User: The target is holo-[acyl-carrier-protein] synthase from an Actinomycetes bacterium, possibly just one domain of it. The binder is a nanobody, numbered sequentially along its chain rather than by an antibody scheme.

Target: MSQLPGVGIDLLEISRLEVALKRRPGLKLRLFDPGEIEFCERSRRPARQLATRFCAKEATIKALGLRSANMRDIVVCGGGMEPPRILLKGHAARVARDNGVSVSISLTHERGMAAAVAVTTRP

Starting nanobody: QVQLAETGGGLVQPGGARTLSCAASESIFRFPVMGWYRQAPGKPRELVAEINTYGDTVYGDSLKGRFTISRDNAANTVNLQMNNLAPEDTALYYCNAGIFTSRRDTDYWGQGTQVTVSS

The predicted pose of the binder on its target:
């Protein structure tokens, strides 16, 4: 069996991300795929949507045991009419493929905090 | 204290090529992602390319495969090869290294190097 961590969780204060995105002019494009940005900005509360997706990427990194990853290589898809899911690219995708796993996520937010969990699953 | 230094800018004719280089301190070069951004007058700063420590790359949508980012681990540099340059590529090009996690929020930018594509 694989020796991956297999589960990851991340928690983030939404306002921390919101302030950073305003202050750092390239950060949004570093952290998010254009499609993720478009989806989140259709919401009445984009900061919450962006923060949960950030947490999902961090949780995925932890579940796969990665030391680093381009955040745009871990893409959150869906979340409107469909459950959210992860699309992997680059090194993250190679690790998942080499270990025969995919990644499942769940997102939430409450009282100014965003959180996500990621678990590896076998097809 | 200089943490990121860009070189390689200048004047180039349309259709030409140029390589930009970003020298980083050893500590900055260990950041998970480094990249190149550009800003033309009156326009917002936009992503050109990023590369992680594994060599995975991300490119901006407007580049049409003309640019290549690479790492030189011996020199602690991140390089941008630009081919088939056009006047719309005229911009100030910036090197960036940064990290944002639940516990870390650090961002470094170089001073920028000007690339000007003459008519």

What is the site like?

Model: It is largely helical and rich in arginine, including the target's Arg16, Arg23, Arg24, Arg30 and Arg72. Its Leu17, Ala20, Leu27 and Phe54 form a hydrophobic patch, with Asp10 on a nearby strand and Ser68 to Asn70 in a loop. All structures and outcomes here are computed predictions, with no binding measured.

User: The first mutant combines V33Y in CDR1 and V58I in CDR2. Both valines touch the target's Asn70, and Val58 also meets Arg72. Is it a tighter or looser binder than the start?

Model: Tighter, by prediction, so it becomes the incumbent, the design to beat. Tyr33 lies against the target's Arg30, and Ile58 against Leu29, Arg30 and Arg72. Larger side chains may cover this surface better, though neither mutation can be credited alone.

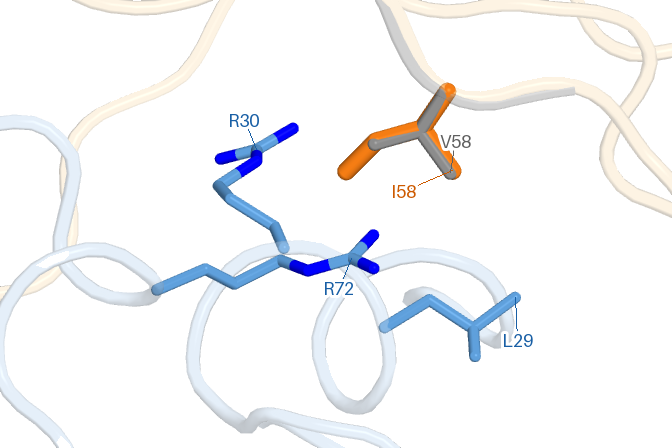
V58I beside the target's Leu29, Arg30 and Arg72, with the old binder laid onto the new pose; close-ups show old side chains gray, new ones orange and target residues blue. Here and below, any dashes link polar atoms that lie close in one sampled model; some don't hold up in repeat predictions, and the text doesn't count them.

User: Gly98 in CDR3 only grazes the target's Arg24 and Arg30. Say what G98Y does to the interaction.

Model: It is predicted to loosen it greatly, and no reliable pose emerges. There may be no room for a ring here.

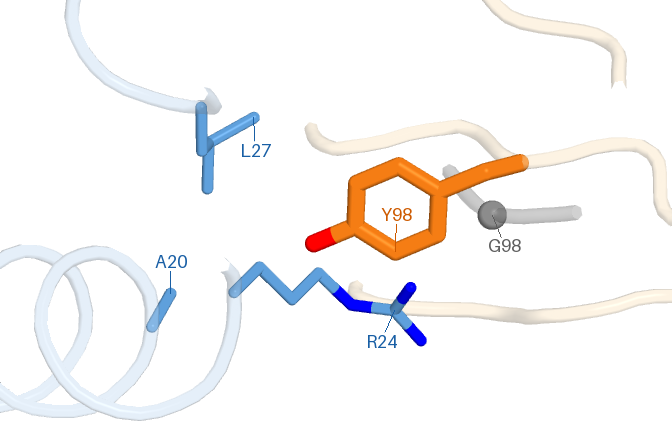
G98Y with the target's Ala20, Arg24 and Leu27.

User: Ser102 in CDR3 hydrogen-bonds to the target's Asp10 and, through its backbone, to Arg16. Might S102W bind more poorly?

Model: Yes, far poorer binding is expected, with no dependable placement of the nanobody. Tryptophan removes the hydroxyl and probably crowds the site.

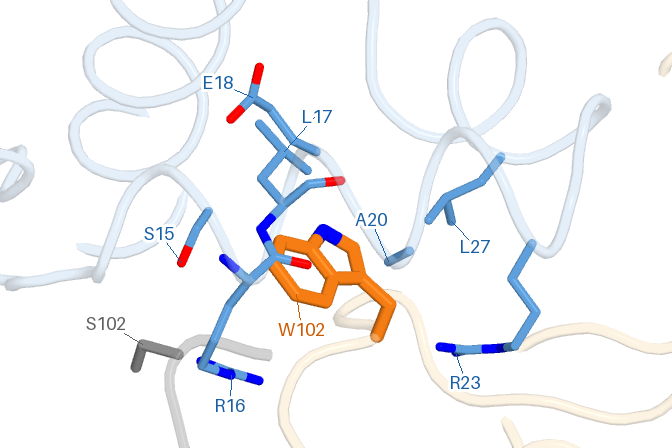
S102W laid onto the incumbent's pose, near the target's Arg16, Leu17 and Ala20.

User: The binder's Tyr33 rests on the target's Arg30. Is Y33R tighter or looser than the incumbent?

Model: Looser, in the prediction. Arg33 still touches Arg30, plausibly bringing like charges too close. The binder's Asp56 gains a salt bridge to the target's Arg94, but framework Tyr37 loses its hold on the target's Pro25 and Gly26. Tyr33 stays.

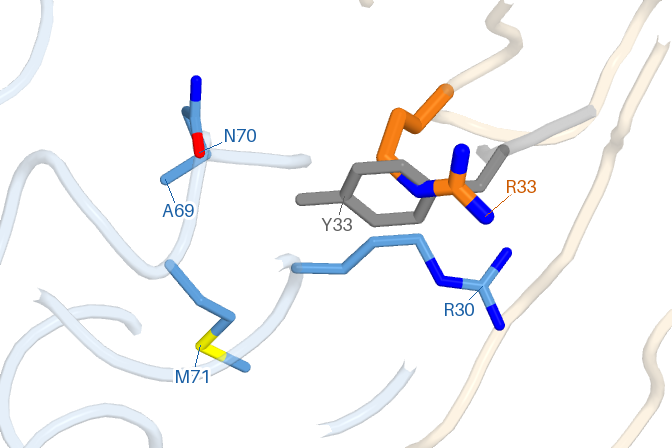
Y33R with the target's Arg30, Ala69, Asn70 and Met71.

User: What does Y33N do, at that same contact with Arg30?

Model: Nothing notable; the modelled interaction holds, and the incumbent stands. Asn33 also lies against Arg30, suggesting that a smaller neutral residue can serve and the ring is dispensable.

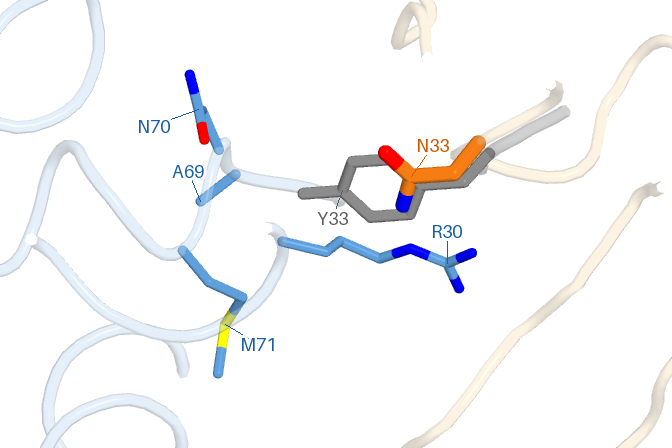
Y33N with the target's Arg30, Ala69, Asn70 and Met71.

User: Take Y33D with I58E. Tyr33 touches the target's Arg30, and Ile58 its Leu29, Arg30 and Arg72. Might this mutant bind more poorly?

Model: Yes, much poorer binding is expected. The binder's Glu58 forms a salt bridge with Arg72 but leaves Leu29 and Arg30, while Asp33 touches Arg30 without bridging to it. Lost hydrophobic contact and the cost of stripping water from two acids may outweigh the new bridge, though their shares cannot be separated.

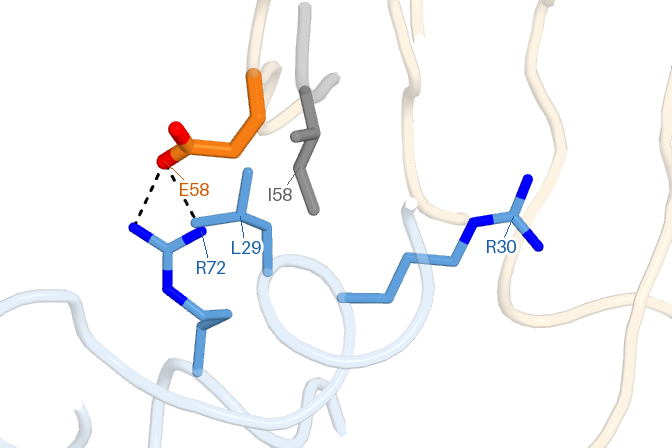
I58E with the target's Leu29, Arg30 and Arg72.

User: Thr101 in CDR3 hydrogen-bonds through its backbone to the target's Arg16. Is T101M tighter or looser?

Model: Looser, as modelled, so threonine stays. The backbone bond survives, and the binder's Phe100 even gains contact with the target's Leu12, so the contacts don't explain the loss. Perhaps the branched threonine helps shape the loop.

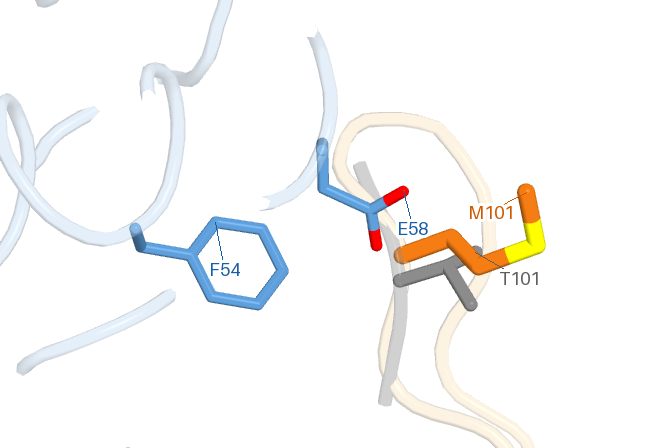
T101M with the target's Phe54 and Glu58.

User: Now N96H with S102L, both in CDR3. Asn96 just brushes the target's Arg24 and Arg30, while Ser102 bonds to Asp10 and Arg16. What happens to the interaction?

Model: The prediction is a severe loosening, with no trustworthy pose. Leucine cannot hydrogen-bond to Asp10, which would fit the S102W result, but the histidine may contribute too.

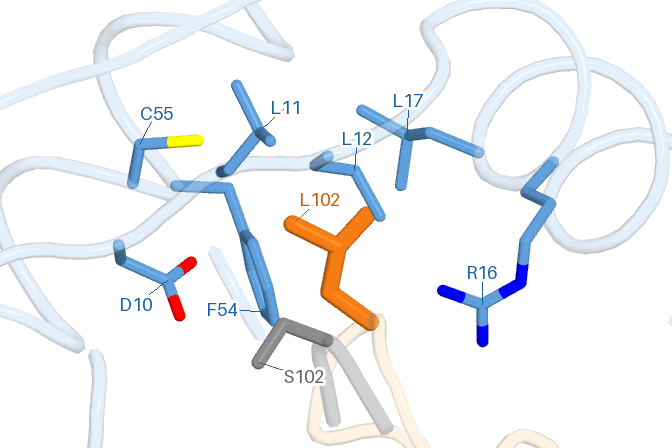
S102L laid onto the incumbent's pose, near the target's Asp10, Leu12, Arg16 and Phe54.

User: Might N96I alone, changing that light contact with Arg24 and Arg30, bind more poorly?

Model: No; it is predicted to bind far better and becomes the incumbent. Ile96 settles against the target's Arg24, whose hydrocarbon stem may suit a nonpolar neighbor. CDR2 gains too: Asn52 touches the target's Arg30 and hydrogen-bonds to Asn70, and Tyr54 bonds to the Ala69 backbone. Part of the benefit may therefore come from better overall seating.

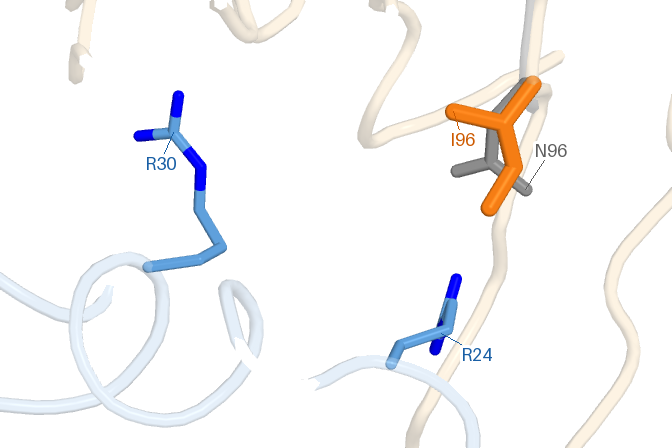
N96I with the target's Arg24 and Arg30.

User: Phe100 in CDR3 sits among the target's Arg16, Leu17, Ala20, Leu27, Leu31 and Phe54. Is F100W tighter or looser?

Model: Much looser, by prediction. Trp100 keeps those neighbors and adds Leu12, but the binder's Asp56 loses its bonds to the target's Arg30 and its contact with Asn70. The larger ring may shift the nanobody enough to disturb CDR2.

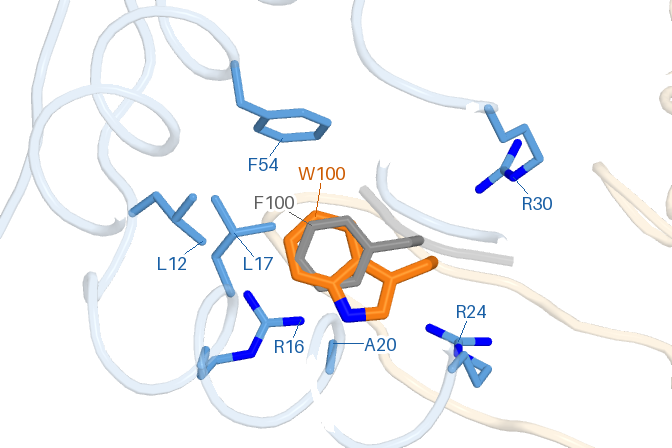
F100W amid the target's Leu12, Arg16, Leu17, Ala20 and Phe54.

User: Return to Ser102 and its bonds to the target's Asp10 and Arg16. Say what S102A does.

Model: It loosens the computed interaction. Ala102 keeps the backbone bond to Arg16 but loses the one to Asp10. Since alanine adds no bulk, the hydroxyl itself seems to matter.

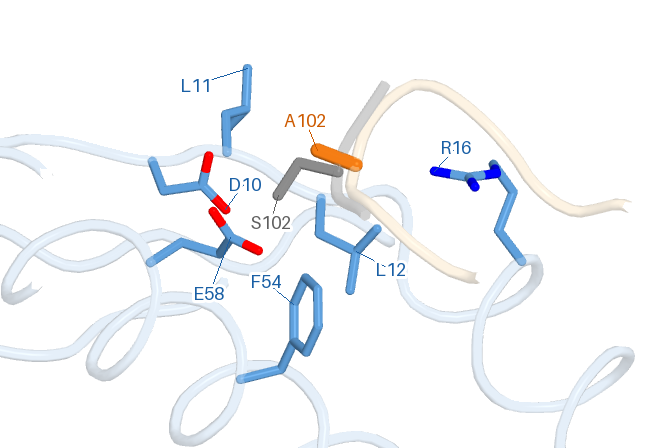
S102A near the target's Asp10, Leu12 and Arg16.

User: The binder's Gly98 now grazes only the target's Arg24. Might G98A bind more poorly?

Model: Yes, poorer binding is expected. Ala98 presses on Arg24, while CDR2 loses contacts with the target's Asn70 and the salt bridge from Asp56 to Arg30. Taken with G98Y, this suggests that even a methyl group upsets the fit, or that the loop needs glycine's flexibility.

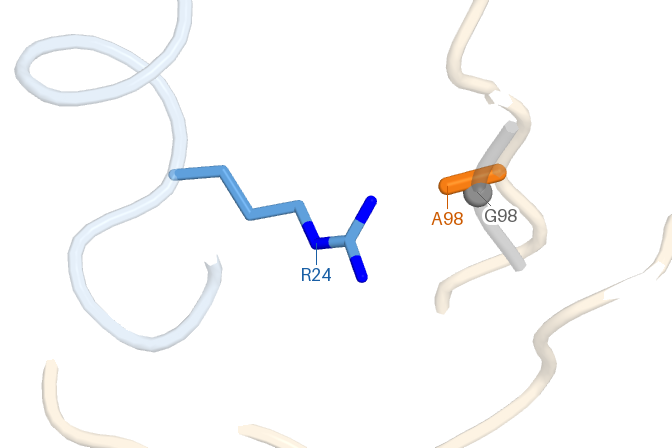
G98A with the target's Arg24.

User: The incumbent still has Ser102 bonded to Asp10 and Arg16. Is S102P tighter or looser?

Model: Far looser in the prediction, which yields no convincing pose. Proline lacks both the hydroxyl and a backbone NH, and may also distort the loop.

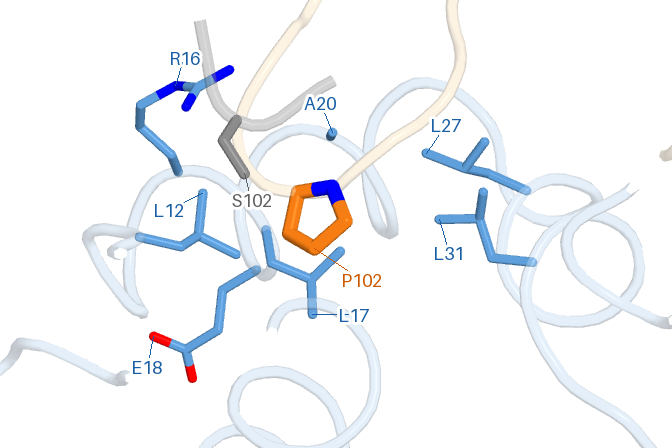
S102P laid onto the incumbent's pose, near the target's Leu12, Arg16 and Leu17.

User: Asp107 in CDR3 touches the target's Arg23 and Arg24, with a salt bridge to Arg23. What does D107E do?

Model: It tightens the predicted interaction, making this mutant the incumbent. Glu107 bridges to both arginines, probably because its extra methylene extends the charge's reach. The binder's Tyr33 also picks up the target's Leu27, though Asp56 loses a hydrogen bond to Asn70.

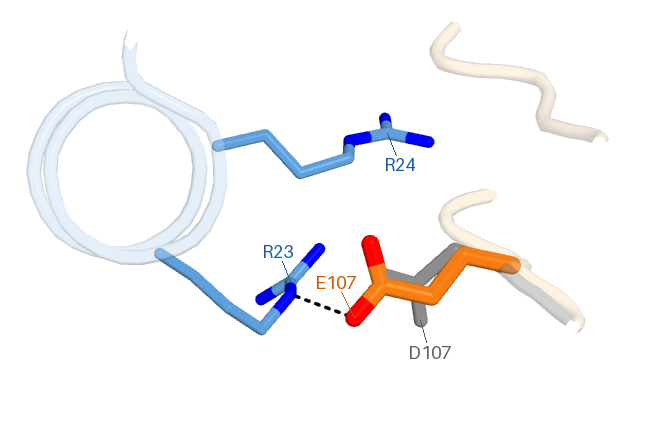
D107E with the target's Arg23 and Arg24.

User: Phe100 now contacts the target's Arg16, Leu17, Ala20, Leu27 and Phe54. Might F100L bind more poorly?

Model: Yes, far poorer binding is expected. Leu100 touches Leu27, Leu31 and Phe54 but lets go of Arg16, Leu17 and Ala20, and CDR2 loses contacts with the target's Ala69 and Asn70. Leucine seems to underfill a space that tryptophan overfills.

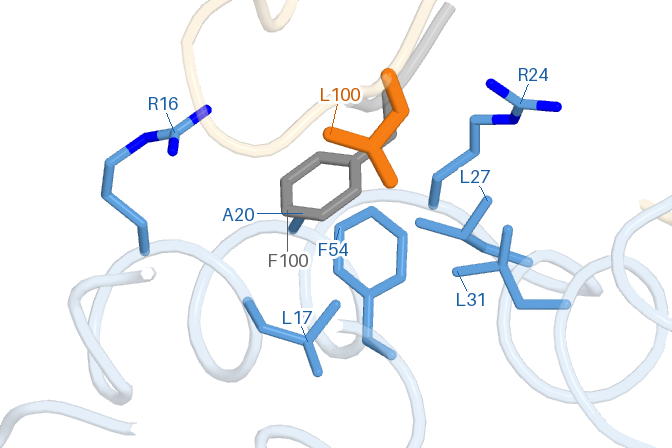
F100L amid the target's Arg16, Leu17, Ala20, Leu27, Leu31 and Phe54.

User: Which design is best overall?

Model: The one carrying V33Y, V58I, N96I and D107E. It is predicted to bind far better than the start, with a confidently modelled interface.

Final nanobody: QVQLAETGGGLVQPGGARTLSCAASESIFRFPYMGWYRQAPGKPRELVAEINTYGDTIYGDSLKGRFTISRDNAANTVNLQMNNLAPEDTALYYCIAGIFTSRRDTEYWGQGTQVTVSS

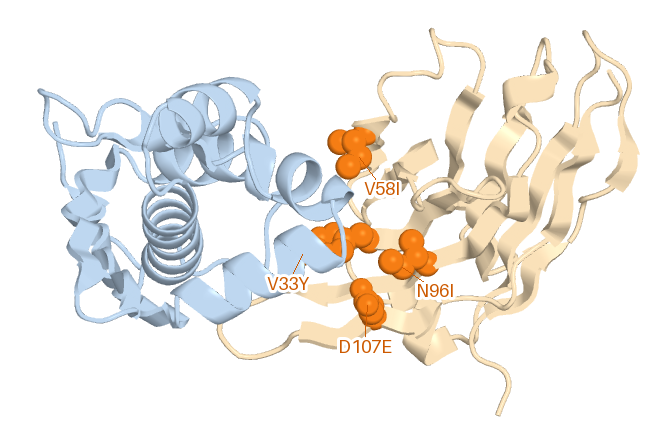
The whole final complex, with the target pale blue, the binder pale orange and side chains that differ from the start as orange spheres.

User: What does this target want from a binder?

Model: The predictions favor a closely fitted CDR3: Phe100 in the hydrophobic patch, Ser102 offering a hydroxyl to the target's Asp10, Thr101 between them and glycine at 98. They also favor nonpolar Ile96 against the target's Arg24 and a long acid, Glu107, reaching Arg23 and Arg24.

Around the target's Arg30, they favor a neutral residue at binder position 33, tyrosine or asparagine, and probably hydrophobic Ile58, though that was never changed alone. The binder's Glu50 and Asp56 supply salt bridges to Arg30, while Asn52 and Tyr54 hold the loop from Ser68 to Asn70; their roles rest on modelled contacts only.

The predictions argue against added bulk at 98, swapping Phe100 for tryptophan or leucine, methionine at 101, losing the hydroxyl at 102, arginine at 33, and paired acids at 33 and 58. Even on this arginine-rich site, negative charge appears to help only where it is well placed.